# Editing a minibinder against a bacterial DUF2018 domain-containing protein

Target sequence: MMLKIDKSQGWFQKLDGGYEEIDKITKEDLLRIMEKILDSDIEMEEYNEEKIKNQAHQVVYKSIYNNLKSLKDRKEEFKDNTERLYQEQYNKYVAK

Starting binder: SYFERKLNEMKELRDELKEAVENGEPIEKVLFILRLALAKIVKLKRILKEFFGPLADEEVAQIEEVLEEVEEIMN

The predicted pose of the binder on its target:
């Protein structure tokens, strides 16, 4: 579970498999998580306003969840774009 | 940084691709390296553009330079 809600807080999974509070997430963490989303099937707990006590933390969790979910839902688009570019370069190389 | 490490991985694949082409290595090896390089380039470029926008313009430009070099190798 890459994102989860527990103890009335949002959490994200670190590289070592441990969890840290969502409000401590860095740009480096986001880049790693986004790459992981494109490379594999990851699970994320949907935000729930009733489960996160601090409203500022709920906003942060919701924003991160929505952005990562959007990326996950469109990862087949990424694969299609990569294949299209590969075929272009393959055709050039074979023709010469 | 995470970006710098990923950019270096792309450049290493570009260099491996160039060497494979110049040495006349089997087409299967050339195409394997090409696919790895393009997947990494497209992935990080998209992440940076979609989630960091103009704040990542310099990083995107560096990735695009590597992509151009890969395309030149194949041409």
């Amino acid at each position: 579970m890459m994102l989860k809600i527990d103890k009335s807080q949002g959490w994200f999974q670190k590289l070592d498999g441990g969890y840290e509070e969502i409000d401590k997430i860095t740009k480096e963490d986001l880049l790693r998580i986004m790459e992981k989303i494109l490379d594999s099937d990851i699970e994320m707990e949907e935000y729930n306003e009733e489960k996160i006590k601090n409203q500022a933390h709920q906003v942060v969790y919701k924003s991160i969840y929505n952005n990562l979910k959007s990326l996950k839902d469109r990862k087949e688009e990424f694969k299609d774009n990569t294949e299209r570019l590969y075929q272009e370069q393959y055709n050039k190389y074979v023709a010469k | 940084s995470y970006f710098e490490r990923k950019l270096n991985e792309m450049k290493e694949l570009r260099d491996e691709l160039k060497e494979a082409v110049e040495n006349g290595e089997p087409i299967e090896k050339v195409l394997f390296i090409l696919r790895l390089a393009l997947a990494k380039i497209v992935k990080l470029k998209r992440i940076l553009k979609e989630f960091f926008g103009p704040l990542a313009d310099e990083e995107v430009a560096q990735i695009e330079e590597v992509l151009e070099e890969v395309e030149e190798i194949m041409n």

All structures and binding outcomes here are computed predictions, and none has been measured.

## 1. I47->R

The starting binder is the first incumbent, the design to beat. Its I47, in helix 2, rests against target M34 and L38. If you try I47->R, what outcome for binding do you anticipate?

A steep predicted decline, so I47 stays. The binder can no longer be placed reliably on the target, probably because a charged side chain suits this nonpolar patch poorly.

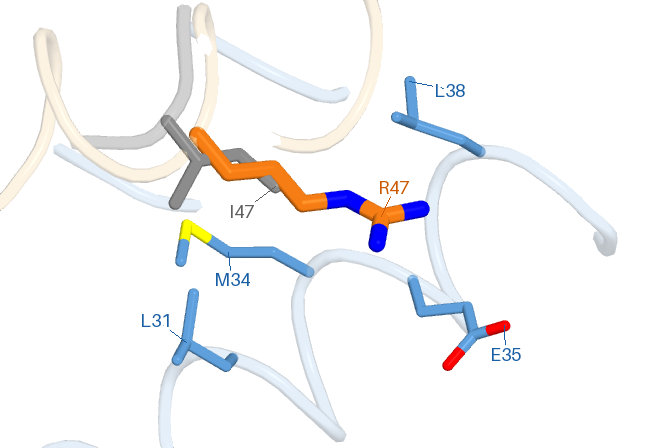
I47->R beside target L31, M34, E35 and L38, with the old side chain gray, the new one orange and target residues blue. Dashes in these pictures mark polar contacts in a single prediction; a bond that most other predictions lack is treated as absent in the text.

## 2. I73->Q

Binder I73, in helix 3, only grazes target K96. Is I73->Q likely to harm binding?

Yes, it is predicted to, and the incumbent stands. Q73 makes no lasting target contact, and losses elsewhere include the salt bridge from binder R35 to target E83. The isoleucine may help hold the binder's helices in position.

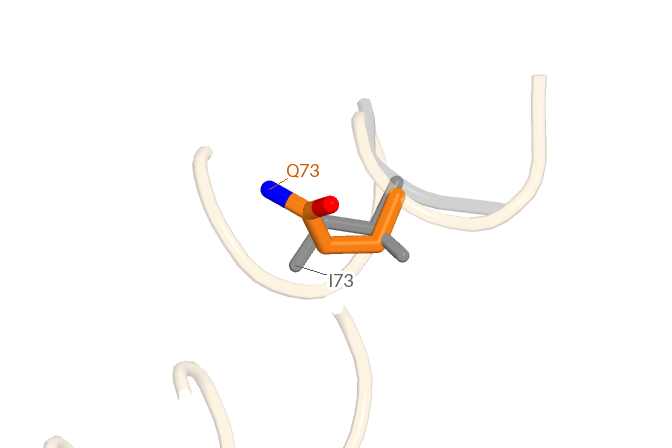
I73->Q, with the old binder laid onto the new pose and no target residue close enough to draw.

## 3. I27->A

Binder I27, in helix 2, leans on target Y93. Would I27->A hurt how this binder sticks?

No, it is predicted to help, and this design becomes the incumbent. A27 only brushes Y93, but binder F3 and M74 gain backbone hydrogen bonds to target E28 and K96, respectively. A smaller side chain may let the binder settle more favorably.

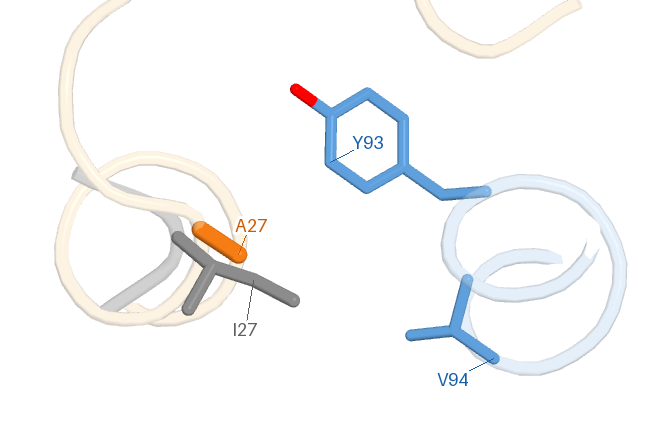
I27->A beside target Y93 and V94.

## 4. R5->E and K43->R

Binder R5, in helix 1, has no regular target partner. K43, in helix 2, touches target L38 and forms salt bridges with E35 and D39. What do you expect from R5->E with K43->R?

A predicted improvement, and both edits carry forward. R43 keeps those partners, while E5 stays off the target. Target E35 gains contact with binder L44 and loses its salt bridge to binder K6. Arginine's broad charged tip may suit the acidic patch, but neither edit can be credited alone.

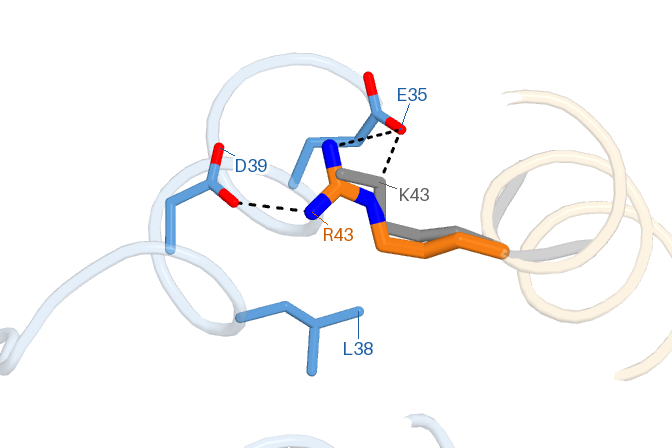
K43->R beside target E35, L38 and D39.

## 5. K6->H

Binder K6, in helix 1, now only skims target E35. Is K6->H likely to be harmful?

Yes, predicted binding falls sharply, so K6 stays. H6 also skims E35, and binder F3 loses its backbone hydrogen bond to target E28. Lysine's charge may be useful near this acidic surface, though the contacts do not explain so large a drop.

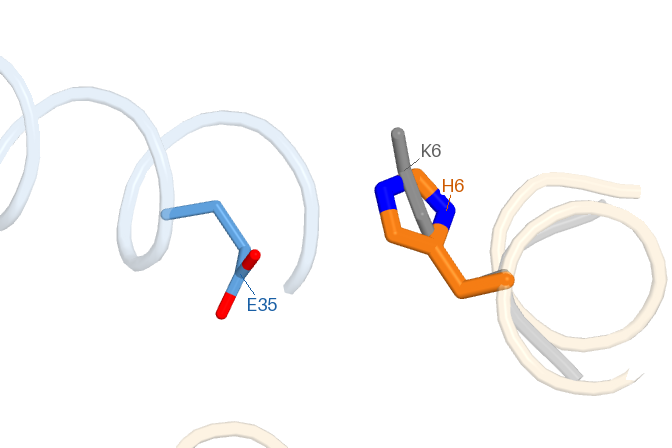
K6->H beside target E35.

## 6. I47->E and L55->I

Binder I47 sits against target M34 and L38, while binder L55, in helix 3, makes a backbone hydrogen bond to target K27. Would I47->E with L55->I weaken binding?

Yes, it is predicted to hurt badly, and neither edit is kept. E47 still reaches the patch but brings its negative charge close to target E35. I55 loses the hydrogen bond. The result fits a nonpolar preference at position 47, although L55->I may share the blame.

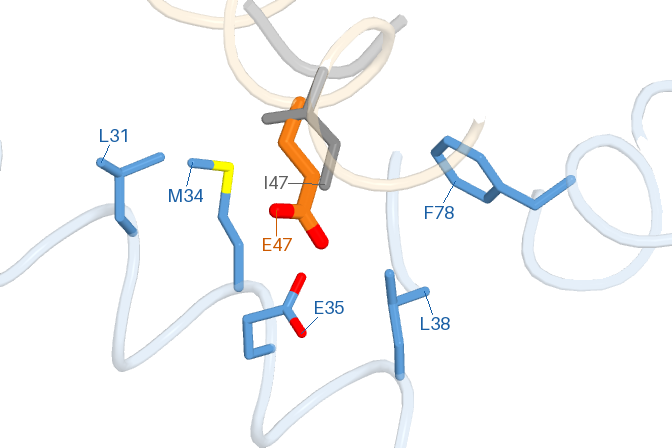
I47->E beside target L31, M34, E35, L38 and F78.

## 7. A39->T

Binder A39, in helix 2, lightly touches target T82. If you try A39->T, what happens to binding?

Essentially no change is predicted, and the incumbent stands. T39 touches T82 just as lightly. Binder I47 gains contact with target E35, while binder L55 loses its hydrogen bond to target K27. There seems to be room for threonine, but little reward.

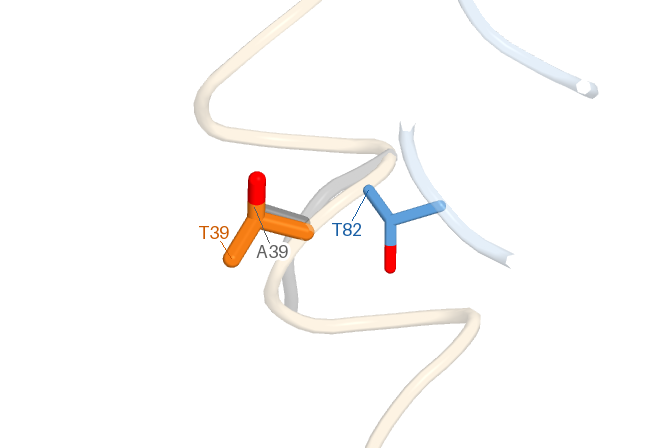
A39->T beside target T82.

## 8. M74->D

Binder M74, at the end of helix 3, lies against target Y93 and makes a backbone hydrogen bond to K96. Is M74->D likely to damage binding?

Yes, the predicted loss is large, so M74 stays. D74 finds no stable partner, and binder N75 also loses its backbone hydrogen bond to target K96. A short, charged aspartate probably cannot replace methionine against an aromatic ring, which would loosen this end of the binder.

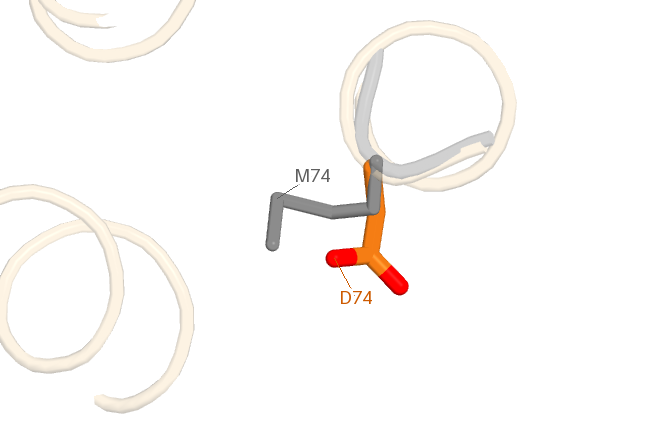
M74->D, with the old binder laid onto the new pose and no target residue near enough to show.

## 9. R43->V and F52->L

Binder R43 pairs with target E35 and D39. Binder F52, also in helix 2, nestles among target K27, L30, L31 and M34. Would R43->V with F52->L hurt the binder's grip?

Yes, it is predicted to hurt greatly, and both edits are dropped. V43 forms no salt bridge and only grazes target L38 and T82, while L52 retains just K27. Lost charge pairing, lost nonpolar packing or both could be responsible.

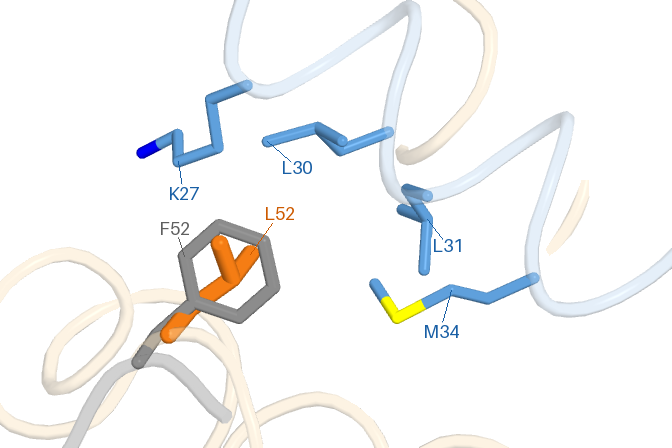
F52->L beside target K27, L30, L31 and M34.

## 10. R43->K and R46->M

Binder R43 bridges to target E35 and D39. A turn along the helix, R46 forms a salt bridge with target E77 and touches F78, but lies near the like charge of R74. What do you anticipate from R43->K with R46->M?

About the same predicted binding, so the incumbent remains. K43 preserves the salt bridges, and M46 settles against target L71, R74 and F78. Added packing and less repulsion may offset losing E77, though the edits' effects cannot be separated.

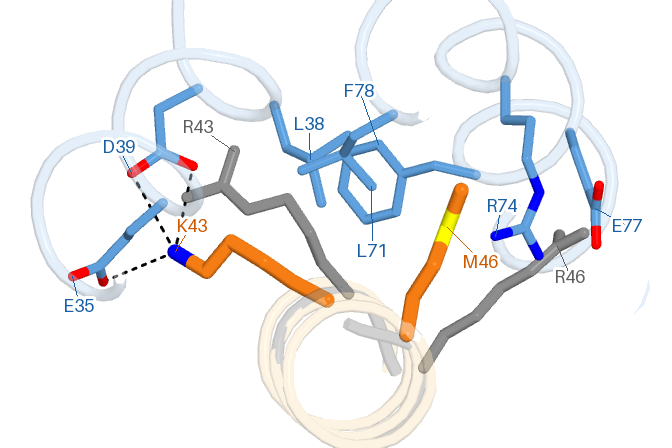
R46->M and R43->K among target E35, L38, D39, L71, R74, E77 and F78.

## 11. R43->Y

Besides pairing with target E35 and D39, binder R43 rests on target L38. Is R43->Y likely to be harmful?

Yes, predicted binding is far worse, and R43 stays. Y43 contacts target L38, F78 and K79, but the salt bridges are gone. Together with the lysine and valine designs, this suggests that position 43 needs a positive charge more than extra packing.

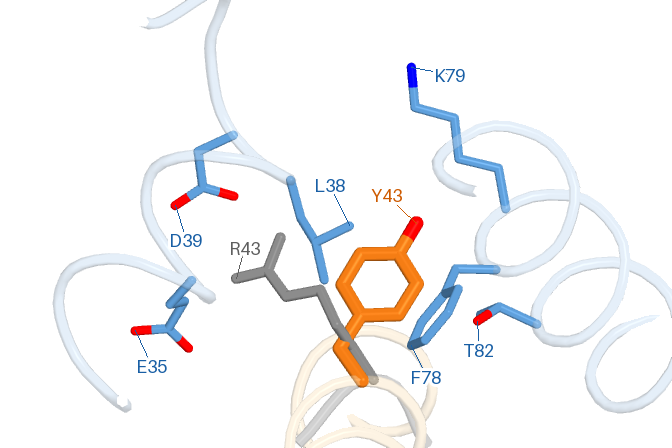
R43->Y among target E35, L38, D39, F78, K79 and T82.

## 12. L48->F

Binder L48, in helix 2, meets target L31. Would L48->F hurt how the binder sticks?

Yes, a large loss is predicted, so L48 stays. F48 still meets L31, but binder Y2, F3 and V42 lose contacts with target R32, E28 and N81, respectively, while other contacts form. The bulkier ring may nudge the binder into a less favorable position.

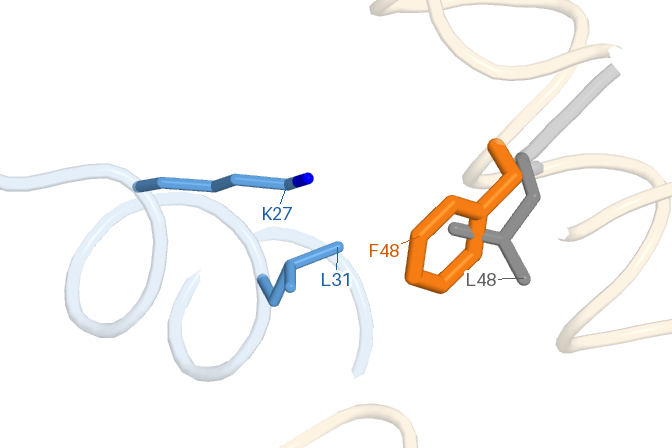
L48->F beside target K27 and L31.

## 13. R46->A and E59->V

Binder R46 engages target E77 and F78, and binder E59, in helix 3, forms a salt bridge with target K27. What outcome do you expect from R46->A with E59->V?

A predicted decline, and neither edit is kept. A46 holds only F78, V59 has no lasting target contact, and binder Y2 and F3 lose their backbone hydrogen bonds to target E28. Unlike methionine, alanine probably offers too little packing to replace arginine, but losing the K27 pairing could also explain the result.

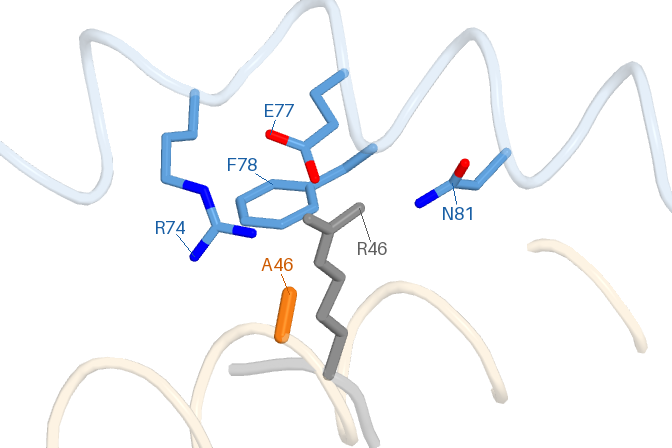
R46->A beside target R74, E77, F78 and N81.

## 14. F3->D and L38->A

Binder F3, in helix 1, makes a backbone hydrogen bond to target E28. Binder L38, in helix 2, presses against target L85 and Y86. Is F3->D with L38->A likely to harm binding?

Yes, the predicted harm is severe, and the incumbent stands. D3 trades its hydrogen bond for a salt bridge with target K27, and A38 reaches L85 but not Y86. Alanine may leave a gap in the nonpolar interface, though either edit could drive the loss.

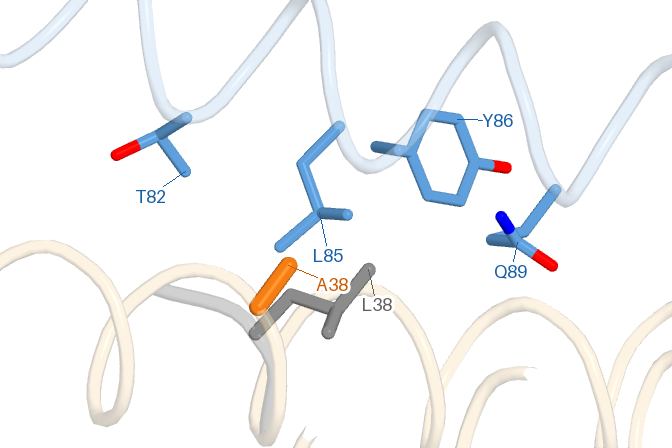
L38->A beside target T82, L85, Y86 and Q89.

## 15. E71->F

Binder E71, in helix 3, makes only glancing contact with target L85 and Q89. Would E71->F weaken binding?

No, it is predicted to help, and this design becomes the incumbent. F71 lies firmly against L85 and Q89, although binder V42 loses contact with target N81 and T82. An aromatic ring probably covers this surface better than a charged glutamate does.

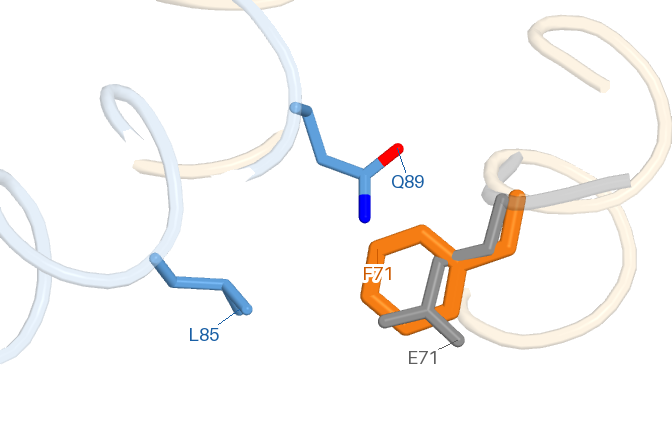
E71->F beside target L85 and Q89.

## 16. E50->S

Binder E50, in helix 2, forms a salt bridge with target R74 while sitting near the like charge of E77. If you try E50->S, what do you anticipate?

A steep predicted decline, so E50 stays. S50 scarcely reaches R74, and binder R46 loses contact with target N81. The salt bridge appears to be worth more than any relief from repulsion.

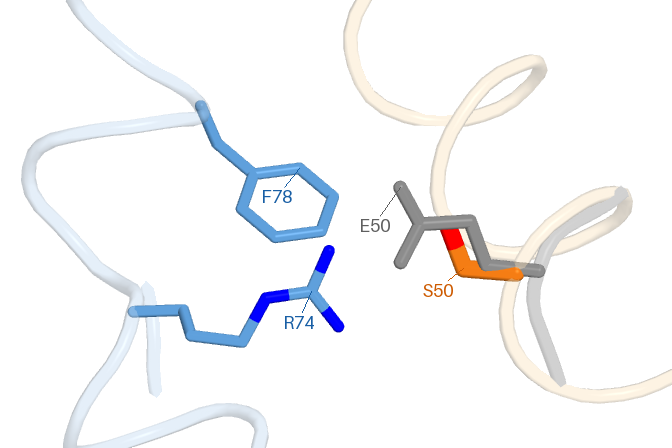
E50->S beside target R74 and F78.

## The best design and what the target wants

The best design carries R5->E, I27->A, K43->R and E71->F. Its predicted binding is far better than the starting binder's, and its interface is modelled with confidence.

Final binder: SYFEEKLNEMKELRDELKEAVENGEPAEKVLFILRLALAKIVRLKRILKEFFGPLADEEVAQIEEVLEEVFEIMN

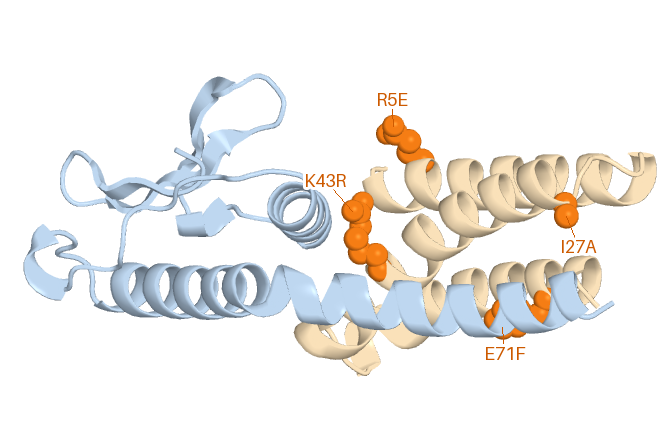
The whole final complex, with the target pale blue, the binder pale orange and side chains that differ from the start as orange spheres.

The predictions favor a nonpolar face along binder helix 2. I47 covers target M34 and L38, and designs that put either charge there fare far worse. Binder L48 suits target L31 better than the larger phenylalanine. Binder F52, against target L30, L31 and M34, and binder L38, against target L85 and Y86, also seem best left large, although each is changed only alongside another edit.

Beside that face, the predictions favor complementary charges: arginine or lysine at binder position 43 for target E35 and D39, and glutamate at 50 for target R74. Neutral replacements at these positions fare badly, whereas position 46 appears to accept a long nonpolar side chain.

Toward the target's C-terminus, they favor phenylalanine at binder position 71 against target L85 and Q89, with methionine at 74 and a small alanine at 27 against target Y93. They disfavor the polar edits I73->Q and M74->D and, at the binder's other end, K6->H. Even a residue with little target contact is not necessarily safe to change.